# Reading a Nanobody Interface on an Anti-Sigma Factor Antagonist

The surface at issue is a shallow patch with an oily centre and a polar rim. Strand residues V12 and M25 form the greasy part, the small loop residues A57 and A58 lie nearby, and the acids D55 and D60, with Q90, supply charge and polarity. The target is an anti-sigma factor antagonist from Nonomuraea, and the chain shown may be one domain of it. Proteins of this class help control bacterial transcription by countering anti-sigma factors.

Target sequence: MGSVDRTGFSWVVTQSDDAAVMSVMGELDLASVIEFRRGLGQAMANPTPPLVIVDLAAVDFCDSSGLNTLIWAANTVEAAHGHLVLSGTQPRLTRLLRMTGLHKRFRTCESVAAASELLSSPDR

The binder is a nanobody, numbered sequentially along the chain shown. Starting sequence: DVQLQASGGGSVQAGGSLRLSCVASQNWDMLHVQGWYRQVPGSQRERVALIYKEIINSAGSVEGRFTISRDNAKNSIYLQMNNLKPEDSAVYYCRAFGGREYWGQGTQVTVSS

Both the structures and the verdicts on binding below come from computation; nothing here was measured at the bench.

In the starting model, CDR1 residue V33 lies against A57 and A58. From CDR2, L50, Y52, I55 and N57 all meet M25; Y52 also hydrogen-bonds D55, I55 reaches V12, and the N57 side chain hydrogen-bonds the backbone of G8. Framework R47 forms a salt bridge with D60. In CDR3, R95 hydrogen-bonds Q90, and F97 rests on A58 and Q90.

## The M25 and D55 corner

The first step combines V33L, Y52V, K53H and R95Q. It alters the contacts of V33, Y52 and R95 just described, plus K53, which only grazes S23 and D55. The set is predicted to be harmful, so the parent stays. The model finds no dependable placement for the variant. One likely factor is that valine cannot replace tyrosine's hydrogen bond to D55, but four mutations share the result.

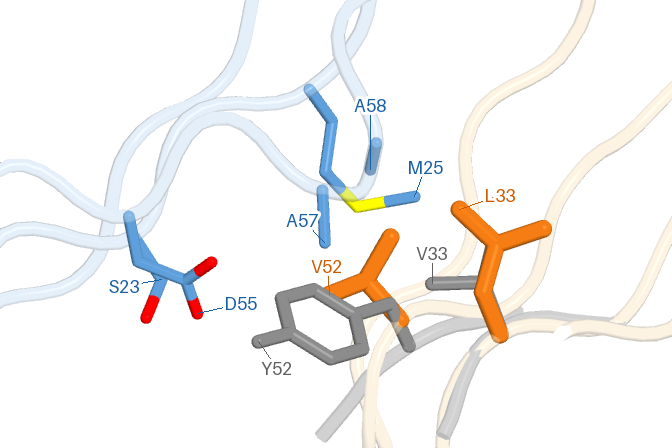
Y52V and V33L laid onto the earlier pose near S23, M25, D55, A57 and A58, with old side chains gray, new ones orange and target residues blue. Here and below, any dashes link polar atoms that lie close in one sampled model; a bond that most other predictions lack is treated as absent in the text.

The next step pairs Y52F with R95Q. Phenylalanine keeps the ring that can lie on M25 but drops the hydroxyl; glutamine is polar but uncharged. Against the same parent, this pair too is predicted to be harmful, again without a trustworthy pose. The missing hydroxyl may matter, though R95Q could contribute.

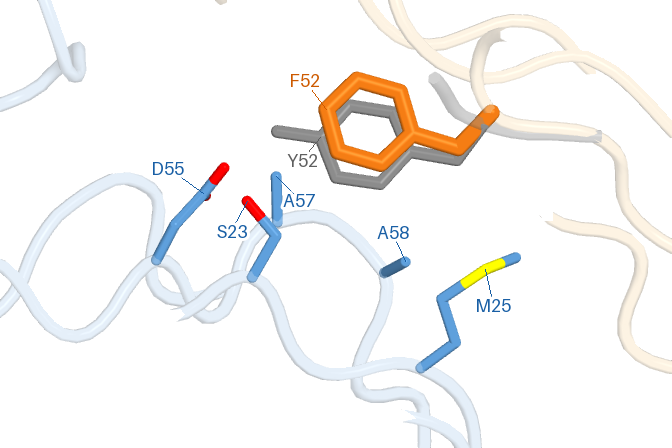
Y52F laid onto the earlier pose, with S23, M25, D55, A57 and A58 drawn.

Y52L comes with F97T, so both aromatic contacts change at once: Y52 on M25 and D55, F97 on A58 and Q90. The prediction is harmful, and the parent is retained. No reliable contacts emerge for either new residue. Losing two aromatic rings probably weakens the packing.

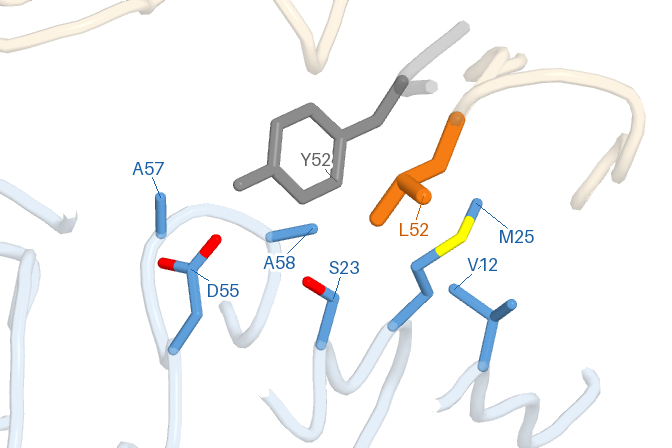
Y52L near V12, S23, M25, D55, A57 and A58.

With V33L and Y52R, a larger aliphatic chain faces the alanines and a positive charge replaces the tyrosine beside D55. The parent survives this step as well, since the pair is predicted to be harmful. Arginine could in principle suit an acid, yet the model settles on no confident contact, so charge alone does not appear to make up for the lost tyrosine.

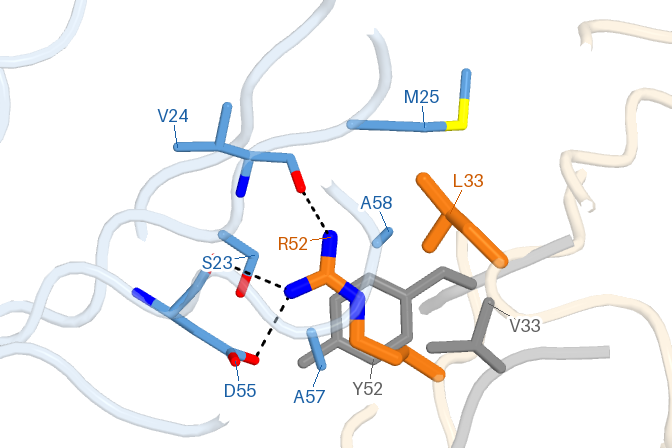
Y52R and V33L near S23, V24, M25, D55, A57 and A58.

Y52W and R95G keep a large aromatic at 52 while removing the whole side chain that hydrogen-bonds Q90. They are predicted to be harmful, and the parent does not change. The variant's pose is uncertain. Glycine has no side chain with which to reach Q90, and tryptophan lacks tyrosine's hydroxyl; either could contribute.

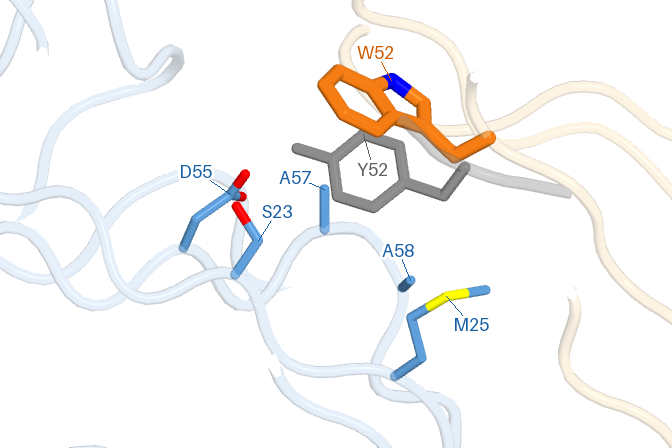
Y52W laid onto the earlier pose, with S23, M25, D55, A57 and A58 drawn.

## The alanine loop and the G8 edge

V33P replaces the valine on A57 and A58 with a rigid residue, and S58V changes a CDR2 serine that only brushes G8. Together they are predicted to be helpful and become the new parent. P33 keeps both alanine contacts, while V58 has no steady partner. Elsewhere F97 now also meets D60, and E101 forms a salt bridge with R92. That added charge pairing is a plausible contributor, but neither mutation can be credited alone.

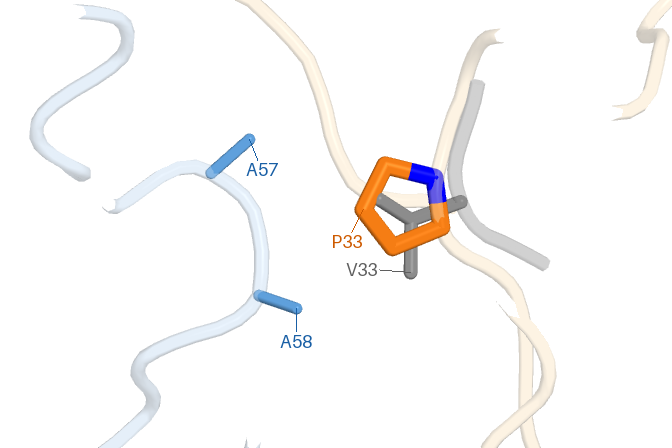
V33P beside A57 and A58.

N57I and F97I follow. In this parent N57 hydrogen-bonds S10 and, through its side chain, the backbone of G8, while packing on G8 and M25; F97 covers A58, D60 and Q90. The pair is predicted to be harmful and is dropped. No firm pose is found. Isoleucine cannot make the hydrogen bonds of asparagine's side chain, which probably costs something at this polar edge.

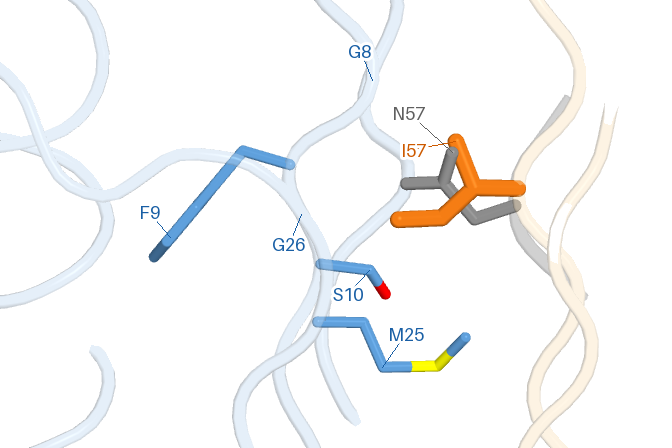
N57I near G8, F9, S10, M25 and G26.

## The first loop and its neighbours

L31T and H32R change two CDR1 residues, neither of which has a steady contact with the target. The step is predicted to be helpful, and its product is the parent from here. The new threonine and arginine do not touch the target steadily either, so the contacts leave the gain unexplained.

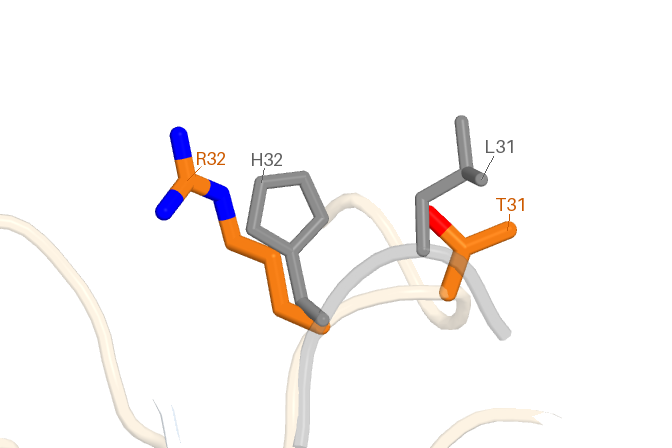
L31T and H32R, with no target residue close enough to be drawn.

P33A trims the proline on A57 and A58, while K53N removes a lysine that now hydrogen-bonds S23 and forms a salt bridge with D55. This combination is predicted to be severely harmful, leaving the parent in place. The variant has no dependable pose. Asparagine carries no charge to pair with D55, a likely part of the loss.

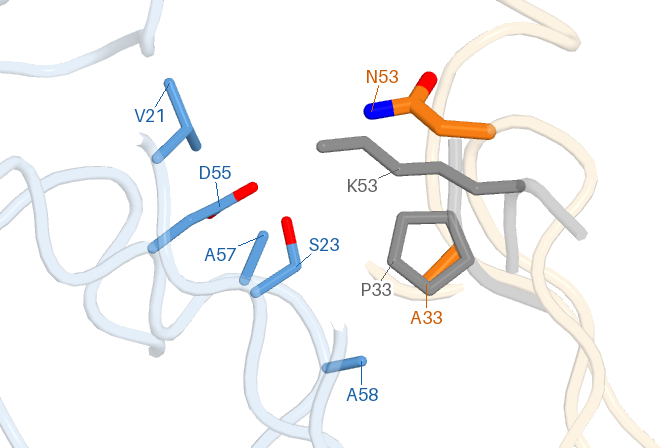
P33A and K53N near V21, S23, D55, A57 and A58.

## The V12 strand and the CDR3 rim

E54D shortens an acid that lightly touches V12 and T14, and I55V slims a side chain packed on V12 and M25. The pair is predicted to be harmless, with no clear difference from the parent, which is kept. V55 holds both of its hydrophobic contacts, while D54 has no steady one. Both mutations conserve chemical character, which fits the neutral result.

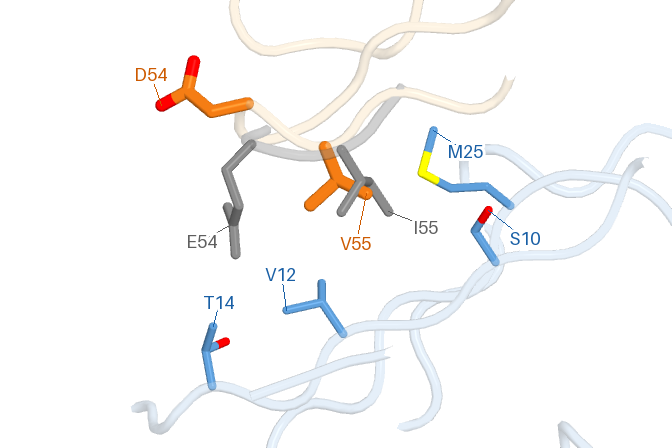
I55V and E54D near S10, V12, T14 and M25.

K53H again targets the lysine bound to S23 and D55; E101I replaces a CDR3 acid that has no steady contact in this parent. The predicted effect is severely harmful, and the parent remains. H53 merely grazes S23, I101 gains packing on P91, and R47 loses its contact with G26. The missing salt bridge to D55 is a reasonable suspect, though E101I may share the blame.

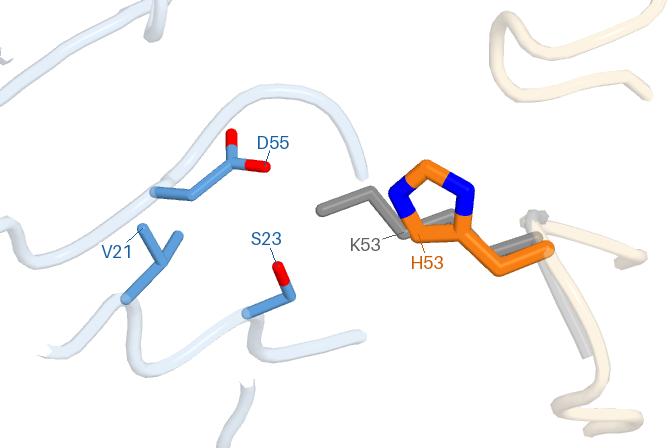
K53H near V21, S23 and D55.

I56V and G99T are both modest changes: I56 lightly touches S10, and G99 lightly touches P91. The pair is predicted to be helpful and supplies the next parent. V56 grazes V4 as well as S10, T99 still grazes P91, and R47 no longer packs on G26. These small shifts do not explain the improvement.

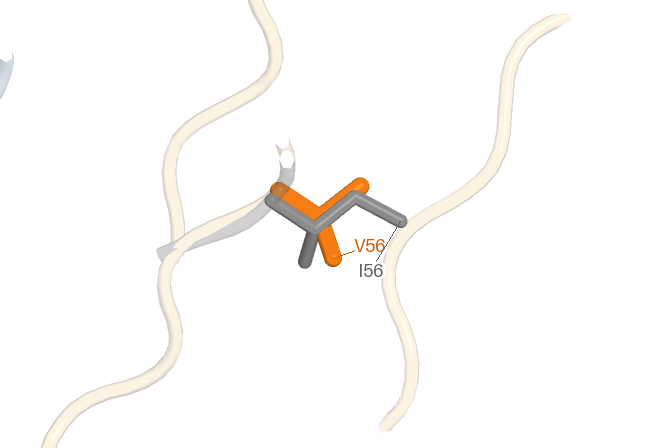
I56V, with no target residue close enough to be drawn.

I55V returns, now with E101L; the isoleucine lies on V12 and M25, and E101 has no steady contact. This time the prediction is severely harmful, and the parent holds. No confident pose results. Because I55V was harmless beside E54D in an earlier parent, suspicion leans toward placing an oily leucine where a charged residue stood, but the pair does not prove it.

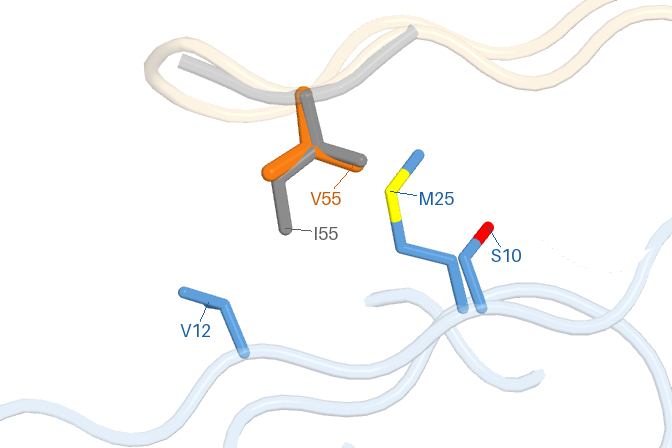
I55V laid onto the earlier pose, with S10, V12 and M25 drawn.

Y52A is tried with R100G. Y52 now packs on M25, D55, A57 and A58 and hydrogen-bonds D55; R100 only skims P91. The two are predicted to be severely harmful, so the parent is unchanged. The model offers no reliable placement. Alanine gives up both the ring and the hydroxyl, which probably accounts for part of the loss.

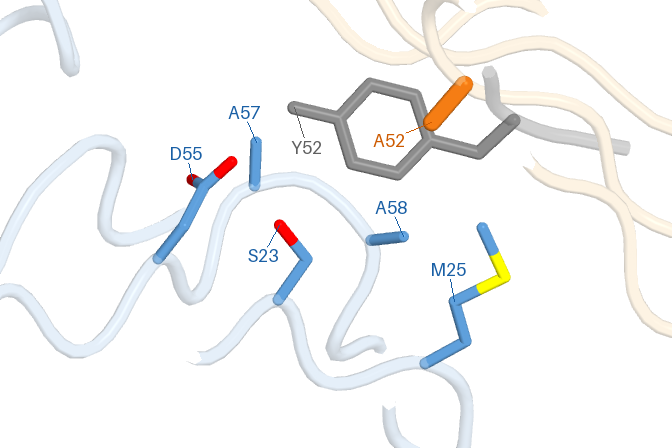
Y52A near S23, M25, D55, A57 and A58.

V56I reverses an earlier change, and F97I removes the aromatic ring resting on A58, D60 and Q90. The outcome is predicted to be severely harmful, and the parent stays. I56 just touches M25, and I97 keeps only Q90. R95 gains a hydrogen bond to Q90, while R47 loses packing on E27. The smaller, nonaromatic residue at 97 likely covers the surface less well.

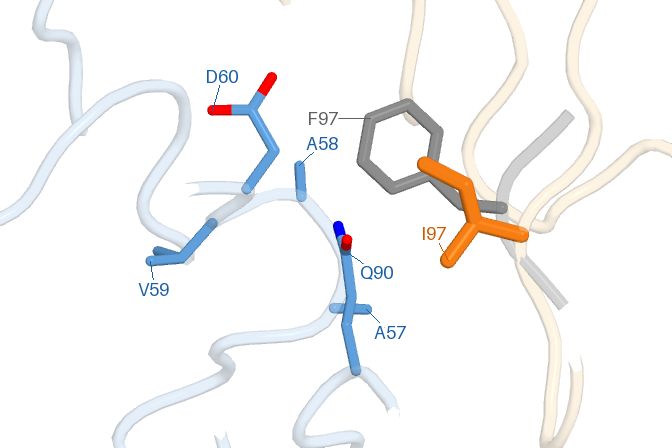
F97I near A57, A58, V59, D60 and Q90.

A four-part step combines Y52A and R100G with I55V and G98R. The old residues are Y52 on its M25, D55 and alanine contacts, I55 on V12 and M25, and G98 and R100 at the margin by P91. The set is predicted to be helpful and becomes the parent. The binder shifts: A52 packs on V12 and M25, V55 on G2 and V12, T31 on T14, and R32 on V112 while forming a salt bridge with D55. In exchange, P33 leaves A57, Y37 loses a hydrogen bond to D60, and R47 loses packing on E27. Since Y52A with R100G failed on this same parent, adding I55V and G98R together makes the difference; R32 may compensate for the lost tyrosine at D55.

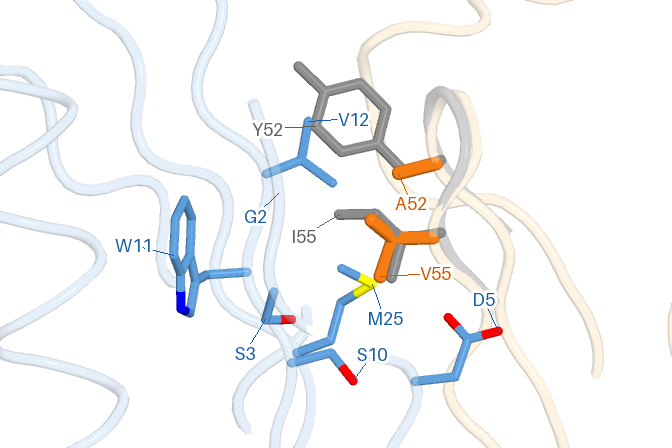
Y52A and I55V, with the old binder laid onto the new pose near G2, S3, D5, S10, W11, V12 and M25.

## The second loop beside the first

A52S adds a hydroxyl to the residue on V12 and M25, and K53G deletes the lysine side chain that now lies on V12 and T14. The pair is predicted to be harmful, and the parent is kept. S52 retains its contacts, but G53 has none that last. F97 gains A58, while the R95 side chain loses its hydrogen bond to the backbone of A57. The missing lysine side chain is a likely cost.

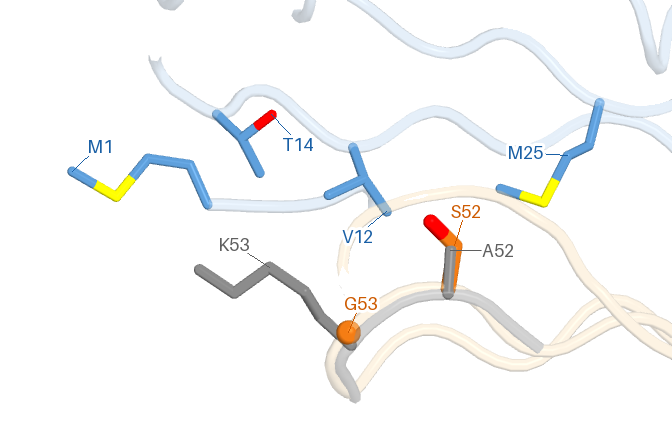
A52S and K53G near M1, V12, T14 and M25.

R32Y and K53F replace two positive residues with aromatics, R32 from D55 and V112 and K53 from V12 and T14. They are predicted to be severely harmful and are not adopted. No trustworthy pose appears. Neither aromatic carries the positive charge that R32 offers D55, a probable weakness.

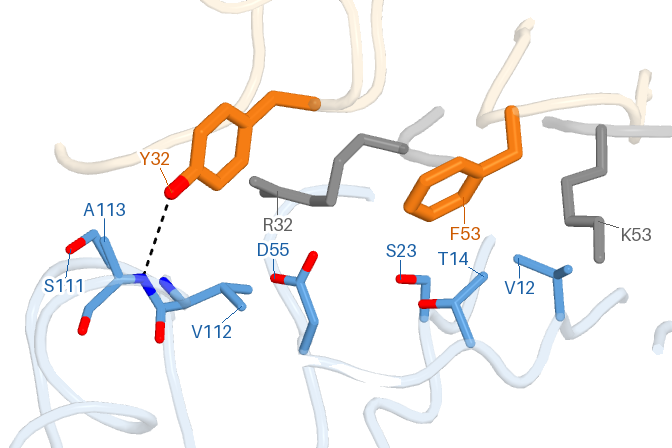
R32Y and K53F near V12, T14, S23, D55, S111, V112 and A113.

P33L enlarges the residue on S23, M25 and A58, while V58Y enlarges one that skims R6, T7 and G8. The predicted result is severely harmful, and the parent stands. L33 keeps only M25, and Y58 only grazes T7 and G8. F97 gains A58, but T31 loses T14 and R32 loses both D55 and V112. The added bulk may disturb the neighbouring CDR1 contacts.

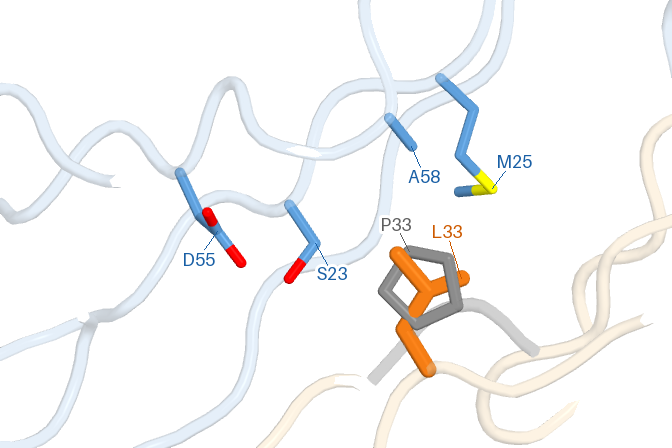
P33L near S23, M25, D55 and A58.

## The assembled interface

The best design is therefore the one from the four-part step, predicted to be far better than the starting nanobody. Final sequence: DVQLQASGGGSVQAGGSLRLSCVASQNWDMTRPQGWYRQVPGSQRERVALIAKEVVNVAGSVEGRFTISRDNAKNSIYLQMNNLKPEDSAVYYCRAFRTGEYWGQGTQVTVSS

Its modelled interface is confident. Besides the CDR1 and CDR2 contacts already described, R47 forms salt bridges with E27 and D60, N57 hydrogen-bonds S10, the backbone of V56 hydrogen-bonds D5, and F97 packs on A57.

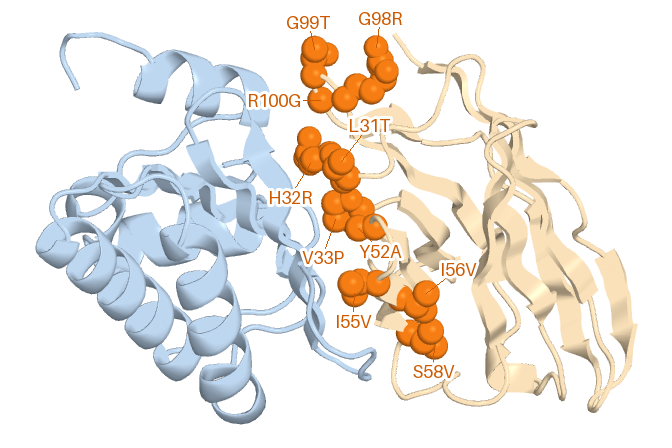
The whole final complex, with the target pale blue, the binder pale orange and the side chains that differ from the start shown as orange spheres.

## What this target wants from a binder

The predictions favor compact, oily side chains over V12 and M25: L50, A52 and V55 fill this role. Alanine at 52 comes with a condition, because it succeeds only alongside I55V, G98R and R100G; in the original pose, every replacement of Y52 tried without that full set fares badly. Valine at 55 is tolerated or better, except beside E101L.

Positive charge suits the acidic rim. R32 serves D55, and R47 serves E27 and D60, although R47 itself was never varied. Lysine is the safest choice at 53, where asparagine, histidine, glycine and phenylalanine all appear only in losing combinations. Polar N57 suits the S10 edge, and an aromatic at 97 is favored over threonine or isoleucine. R95 also looks worth keeping, though its replacements were never tested alone.

At 33, proline is favored; leucine loses in every combination tried, and alanine loses beside K53N. Oily residues at 101 are best avoided, since isoleucine and leucine both accompany severe predicted losses. Most of these lessons rest on mutations made together, so they are leanings to test one at a time.